Comparing antibody mutants against a DUF1292 protein

The target is a DUF1292 domain-containing protein from Bacillota: MKKIICKYEYDTEKAVIIKKSTAGAFGDADGYEETLYQTADGKYFIYVNGGTDSAYPKEDIKRIAKDKVEAWIQEHT

The starting antibody Fv, numbered sequentially along each chain: VH: QVQLVQSGAEVKKPGASVKVSCKAFGYTFTNHGIHWVRQAPGQGLEWVGWIVTRSGKANYAQKFQGRVTMTRDTSISTAYMELSRLRSDDTAVYYCARGQLIGLTLAIWGQGTMVTVSS VL: DIQMTQSPSSVSASVGDRVTIACRASESIDPVLNWYQQRPGKAPQLLIYAANRLESGVPSRFSGSGSGTDFTLTINSLQPEDFATYYCQQWYSGGLTFGGGTKLEIK

Predicted starting complex, target first:
């Protein structure tokens, strides 16, 4: 997936996965996944995708500031 | 130079508690989490948990939940691990390590603190 | 938590040999796997991160490979200082876990 935010392209095919988190089971309507990526430029983003009743009913990319990444890891460990 | 310096060896009896310190040098303490890893004599590495030094919030490995507390004092760049209700199988070297986001690695390690629990 | 299984648990080798150490994850962690070296009486040191990337200052005789669940560390032309214990580590999902270690001894 690609998304341009503030003239910067975030791309899950070019970035490196560093941590994955899931909620619910495979195939659940309220299940979802969140995946933390690092770009080659040292930026971070979260890829989200889930079932129609989940927090993320459509796939998306959300930026995350570097100084908030450890808190995110902690909440998703 | 980036460095972690730990407190000295401890000898404890079963049922006691121990608190190990880890002082950071050469970097901004609140920019990196601190992990604690232990190693029983002749055994492998075992993750105990970590603390986000900016917030002071910690996560513990399930095995240690309820017996371990991780804290820090940002004014002296020092992290602490306290393990309570000690038993003989808690005898180990306890390491602190600085986390790095690249690869989610433990790149900088303290020298280790030997904790011996004997009756 | 993801369980990490290392094999062999120990290996005997001579200076100049090539050694390969295996690490298997209980589920896919691709490619988020790190390798550490621990010399006797010393703290572990990071060798390789993200399966195949050398940490700064690590000699090029060390290499990592693998994806999914199966990863390897290869040491080419062993040196006396390479006789140590090697650990793999992940923190891709759940808690941080290490492999059981592989002790590399002088033959």
């Amino acid at each position: 997936m690609k998304k341009i935010i503030c003239k910067y392209e975030y791309d899950t095919e070019k970035a490196v996965i560093i941590k994955k988190s899931t909620a619910g089971a495979f195939g659940d309507a309220d299940g979802y996944e969140e995946t933390l990526y690092q770009t080659a430029d040292g930026k971070y983003f979260i890829y989200v995708n889930g079932g129609t009743d989940s927090a993320y009913p459509k796939e998306d990319i959300k930026r995350i500031a570097k100084d908030k990444v450890e808190a995110w890891i902690q909440e998703h460990t | 130079q980036v460095q972690l310096v730990q407190s000295g060896a401890e000898v404890k009896k079963p049922g006691a508690s121990v608190k190990v310190s880890c002082k950071a040098f050469g970097y901004t303490f609140t920019n990196h989490g601190i992990h604690w890893v232990r190693q029983a004599p002749g055994q492998g590495l075992e993750w105990v948990g970590w603390i986000v030094t900016r917030s002071g919030k910690a996560n513990y490995a399930q095995k240690f939940q309820g017996r371990v507390t991780m804290t820090r004092d940002t004014s002296i760049s020092t992290a602490y691990m306290e393990l309570s209700r000690l038993r003989s199988d808690d005898t180990a070297v306890y390491y602190c390590a600085r986390g790095q986001l690249i690869g989610l690695t433990l790149a900088i390690w303290g020298q280790g603190t030997m904790v011996t629990v004997s009756s | 938590d993801i369980q990490m299984t290392q094999s062999p648990s120990s290996v005997s080798a001579s200076v100049g040999d090539r050694v390969t150490i295996a690490c298997r994850a209980s589920e896919s962690i691709d490619p988020v796997l790190n390798w550490y070296q621990q010399r006797p009486g010393k703290a572990p040191q990071l060798l390789i991160y993200a399966a195949n990337r050398l940490e700064s200052g690590v000699p090029s005789r060390f290499s990592g490979s693998g994806s999914g669940t199966d990863f390897t560390l290869t040491i080419n032309s062993l040196q006396p200082e390479d006789f140590a214990t090697y650990y793999c580590q992940q923190w891709y999902s759940g808690g941080l876990t290490f492999g059981g270690g592989t002790k590399l001894e002088i033959k």

Every structure here is computed, and every outcome comes from comparing predicted interfaces rather than from measurement.

Q: Does light-chain V32F help or harm binding?

A: It harms predicted binding. In the starting design, our initial baseline, this CDR-L1 valine rests against I17 and I18 on a target strand. With phenylalanine, the antibody has no reliable placement on the target. The ring is still hydrophobic, but may be too bulky for its present surroundings.

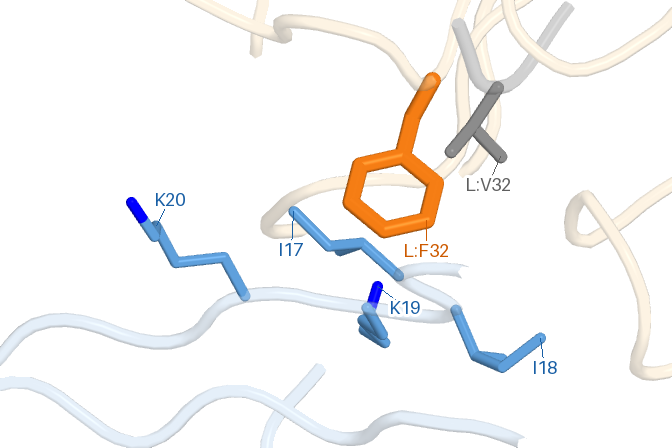
Light-chain V32F, with the old side chain in gray, the new one in orange, and target I17, I18, K19 and K20 in blue. The close-ups each come from a single predicted structure, whose polar contacts are dashed; the description keeps to bonds found in a majority of the models.

Q: True or false: heavy-chain W50N would boost affinity.

A: False; predicted affinity goes down. This CDR-H2 tryptophan lies across E70, I73 and Q74 on a target helix. The mutant's binding position is uncertain, but a small, polar asparagine probably cannot cover the same surface.

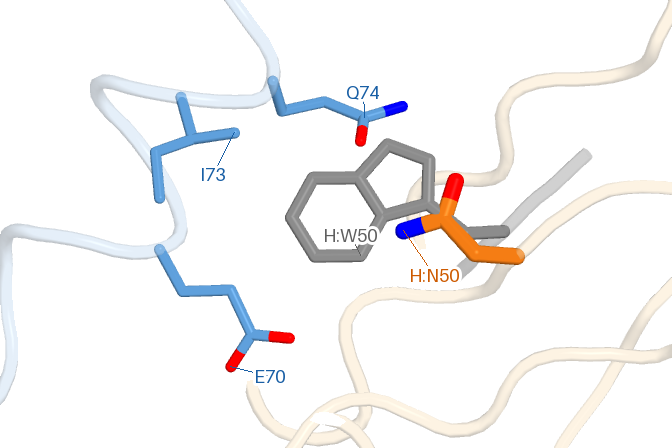
Heavy-chain W50N beside target E70, I73 and Q74.

Q: Would light-chain G95S be a step backward?

A: Yes, modelled binding worsens sharply. The glycine, in CDR-L3, only grazes target T77, and the serine mutant yields no trustworthy complex. So faint a contact does not explain the loss. The loop may need a backbone shape or tight fit that glycine allows.

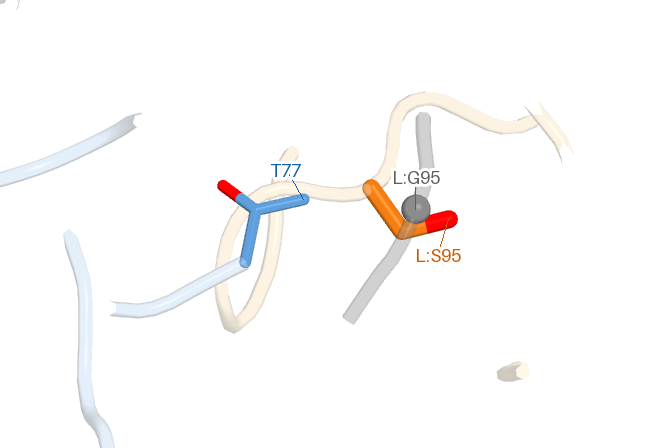
Light-chain G95S laid onto the baseline's pose, near target T77.

Q: Should I prioritize heavy-chain W50K when choosing which binders to make?

A: No, predicted binding falls steeply. Where tryptophan covers target E70, I73 and Q74, lysine leaves the docking unresolved. A positive charge near E70 looks appealing, but this result and the asparagine mutant suggest that the broad ring matters more.

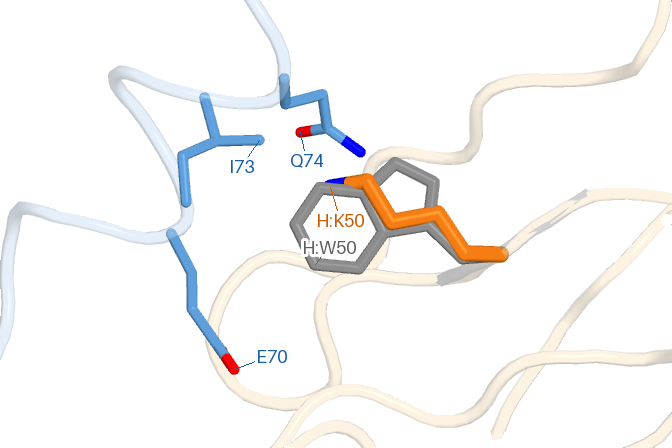
Heavy-chain W50K laid onto the baseline's pose, with target E70, I73 and Q74.

Q: Which binds more tightly, the light-chain P31N mutant or the baseline?

A: The mutant is predicted to, and it becomes the baseline. Neither residue at this CDR-L1 position keeps a consistent contact with the target, and neighboring light-chain V32 loses its packing against target I18. The contacts do not explain the gain, though replacing a rigid proline may let the loop settle differently.

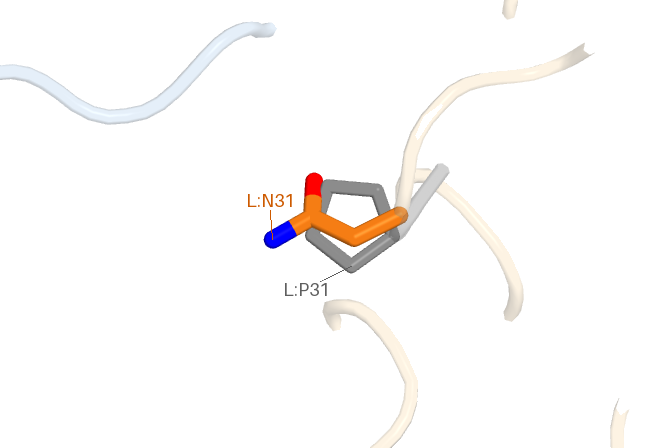
Light-chain P31N, with no target residue near enough to draw.

Q: With light-chain N31 in place, is light-chain V32F expected to increase affinity?

A: No, a large decrease is expected. The valine now leans on target I17, and phenylalanine again leaves the complex poorly defined. If crowding is the trouble, removing the adjacent proline does not relieve it.

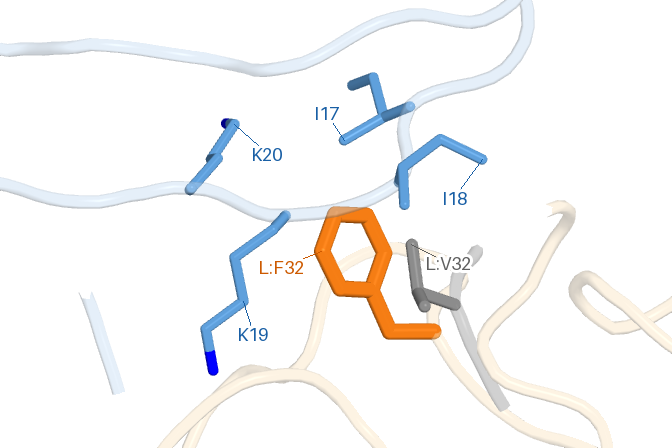
Light-chain V32F near target I17, I18, K19 and K20.

Q: Do light-chain D30W and Y92E together help or harm binding?

A: They do great harm to predicted binding. In the baseline, both D30 in CDR-L1 and Y92 in CDR-L3 touch target I17. The tyrosine also rests on target K20, and their backbones share a hydrogen bond. The mutant adds a large ring at one site and removes one at the other, with no dependable structure to inspect, so neither change can be blamed alone.

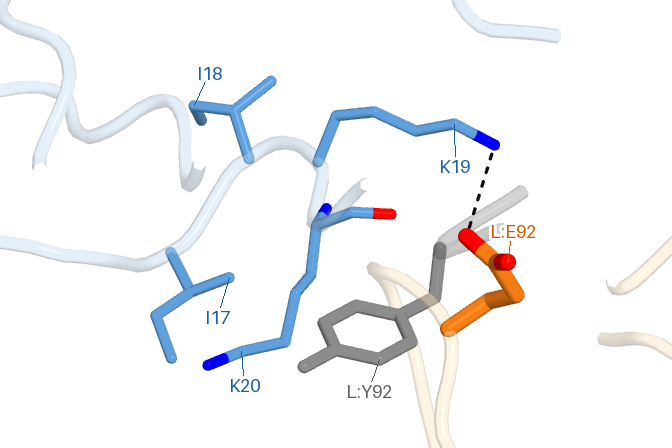
Light-chain Y92E with target I17, I18, K19 and K20.

Q: True or false: heavy-chain I102W would raise affinity.

A: False; computed affinity drops a long way. This CDR-H3 isoleucine just brushes target V16, I18 and Q38, while the tryptophan mutant finds no convincing fit. A light contact need not mean spare room, and the much larger side chain may crowd the interface.

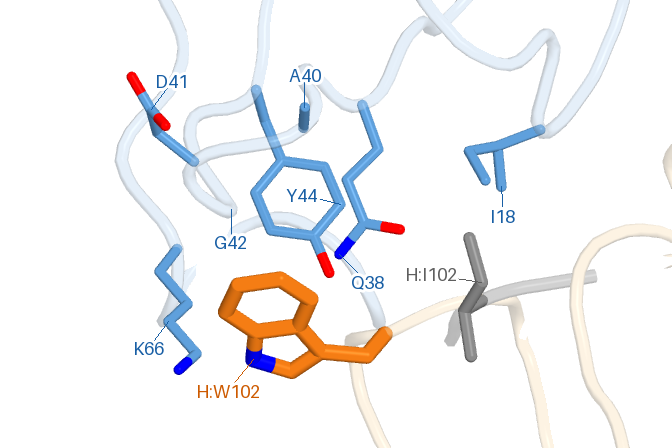
Heavy-chain I102W among target residues including I18, Q38, Y44 and K66.

Q: Would heavy-chain V52W plus L104I be a step backward?

A: Yes, predicted binding worsens. In CDR-H2, V52 touches target E70 and Q74, whereas tryptophan keeps only E70. In CDR-H3, L104 touches target I18 and K19, whereas isoleucine keeps only I18.

Elsewhere, target E70 loses its hydrogen bond with the heavy-chain G33 backbone and its packing with heavy-chain W50, but gains contact with heavy-chain L101. Heavy-chain N59 shifts its packing from target Q74 to T77. The hold on the helix seems disturbed, though the effects of the two changes cannot be separated.

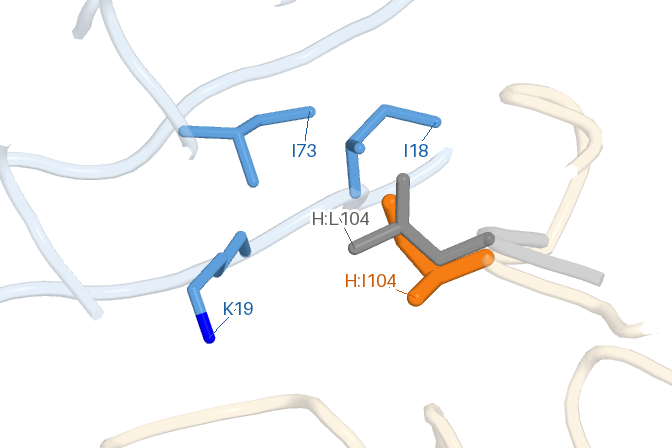
Heavy-chain L104I beside target I18, K19 and I73.

Q: Should I prioritize heavy-chain L101A combined with light-chain R53L?

A: No, expected binding is far weaker. Heavy-chain L101 in CDR-H3 sits against target Y44 and V69, while light-chain R53 in CDR-L2 hardly reaches target V16. The mutant cannot be placed with confidence. Alanine would plausibly leave a hydrophobic patch uncovered, but losing the charged arginine may matter too.

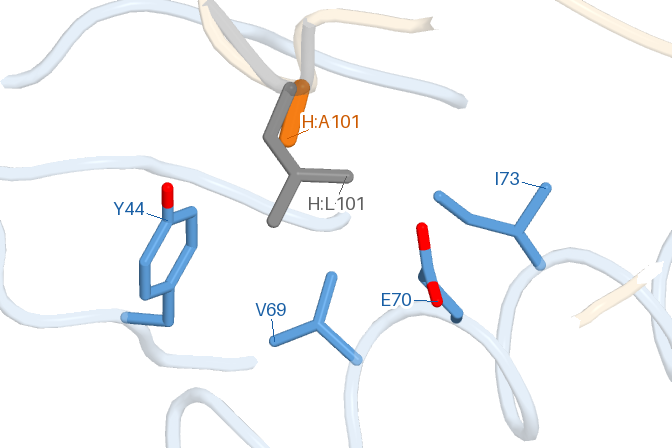
Heavy-chain L101A laid onto the baseline's pose, with target Y44, V69, E70 and I73.

Q: Which binds more tightly, the heavy-chain L101Y mutant or the baseline?

A: The baseline, by a wide predicted margin. Leucine nestles against target Y44 and V69, and tyrosine gives no settled arrangement. This patch between strand and helix may suit a medium aliphatic side chain better than a rigid ring with a polar tip.

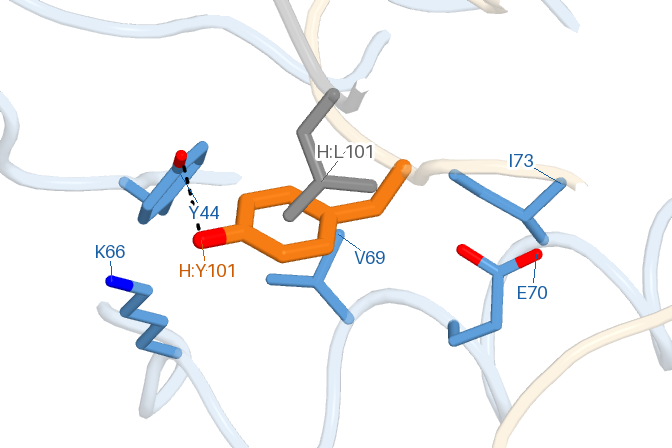
Heavy-chain L101Y with target Y44, K66, V69, E70 and I73.

Q: Is light-chain V32K expected to increase affinity?

A: No, a steep decrease is expected. Valine offers target I17 a nonpolar partner. The lysine mutant's contacts are uncertain, but a long, charged side chain is probably a poor match for that isoleucine, especially with target K19 nearby.

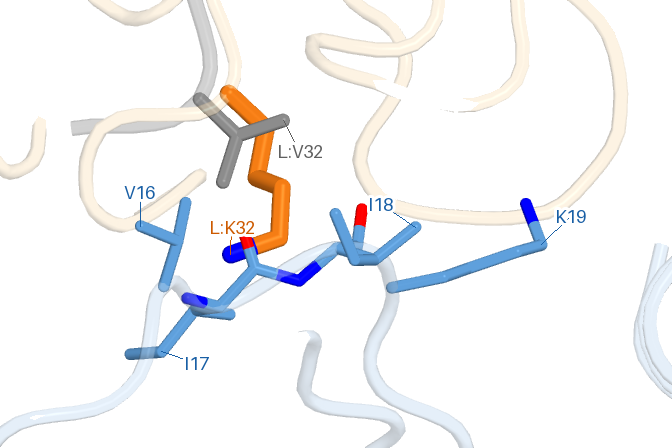
Light-chain V32K laid onto the baseline's pose, with target V16, I17, I18 and K19.

Q: Does heavy-chain G99L help or harm binding?

A: It helps predicted binding, and joins light-chain P31N in the baseline. This CDR-H3 glycine has no lasting target contact, whereas leucine reaches target E70. Heavy-chain R54 also gains a hydrogen bond to the backbone of target D67. Leucine probably fills unused space beside the helix, where even a charged glutamate offers carbon atoms to pack against.

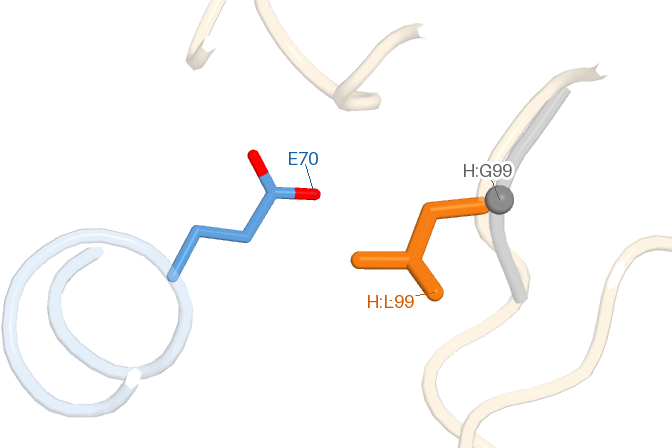
Heavy-chain G99L beside target E70.

Q: True or false: heavy-chain W50K would boost affinity in this new baseline.

A: False; predicted affinity again plunges. Tryptophan still spans target E70, I73 and Q74, and the lysine mutant has no clear binding position. The added leucine apparently cannot make up for the missing ring.

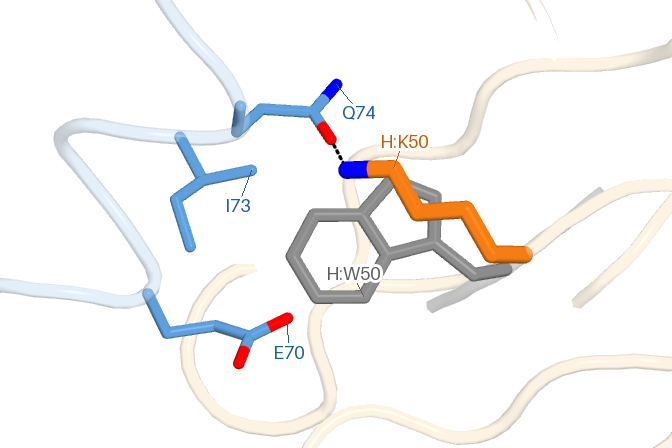
Heavy-chain W50K beside target E70, I73 and Q74.

Q: Would light-chain V32F together with light-chain Y92E be a step backward?

A: No, it is a predicted step forward, and both changes enter the baseline. Light-chain V32 touches target I17 and I18 going in, and phenylalanine keeps I17. Light-chain position 92 gives up its packing on target I17 and K20 and its backbone bond with K20, forming a backbone hydrogen bond to K19 instead.

Around them, light-chain D30 gains a salt bridge with target K20, and heavy-chain K57 and I102 gain packing on target Q74 and I18, respectively. Heavy-chain W50 loses contact with target I73, heavy-chain L104 loses target I18, and heavy-chain R54 loses its hydrogen bond to target D67.

Removing the tyrosine may make room for the phenylalanine that fares badly alone. The earlier Y92E mutant also lacks D30, so it cannot form this salt bridge. Still, heavy-chain L99 is now present too, and no single change can take the credit.

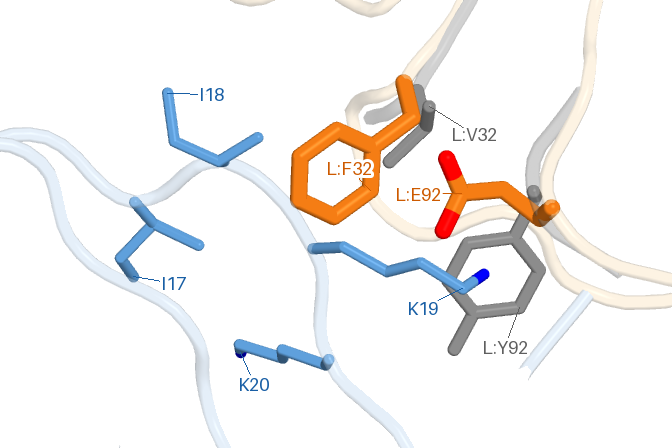
Light-chain Y92E and V32F, with the old binder laid onto the new pose, near target I17, I18, K19 and K20.

The best design in the series carries heavy-chain G99L and light-chain P31N, V32F and Y92E, and is predicted to bind far better than the start: VH: QVQLVQSGAEVKKPGASVKVSCKAFGYTFTNHGIHWVRQAPGQGLEWVGWIVTRSGKANYAQKFQGRVTMTRDTSISTAYMELSRLRSDDTAVYYCARLQLIGLTLAIWGQGTMVTVSS VL: DIQMTQSPSSVSASVGDRVTIACRASESIDNFLNWYQQRPGKAPQLLIYAANRLESGVPSRFSGSGSGTDFTLTINSLQPEDFATYYCQQWESGGLTFGGGTKLEIK

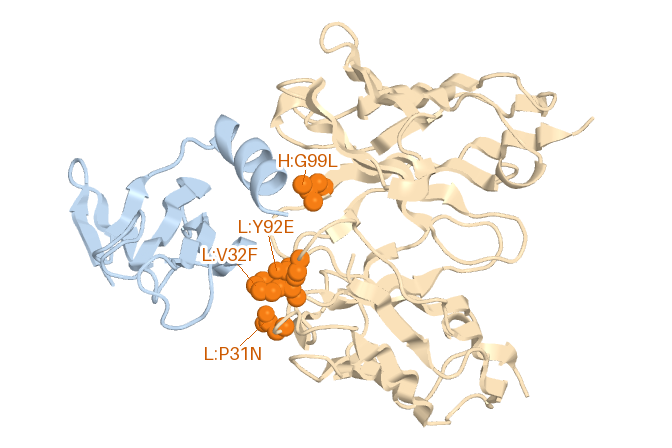
The whole final complex, with the target in pale blue, the binder in pale orange, and side chains that differ from the start as orange spheres.

The predictions favor a binder that covers both the target's helix and its V16 to K20 strand. On the helix, they favor a broad tryptophan at heavy-chain 50 against target E70 and Q74, with leucine at heavy-chain 99 beside E70. The best design also keeps a compact heavy-chain V52 and hydrogen bonds from heavy-chain G33, K57 and N59. Medium aliphatic side chains suit heavy-chain 101, against target Y44 and V69, and heavy-chain 102, against target V16 and I18.

Along the strand, the predictions favor light-chain F32 and E92 as a pair, with an acidic light-chain D30 facing target K20 and asparagine over proline at light-chain 31. They argue against asparagine or lysine at heavy-chain 50, large aromatics at heavy-chain 101 or 102, serine in place of light-chain G95, lysine at light-chain 32, and phenylalanine there without the accompanying changes.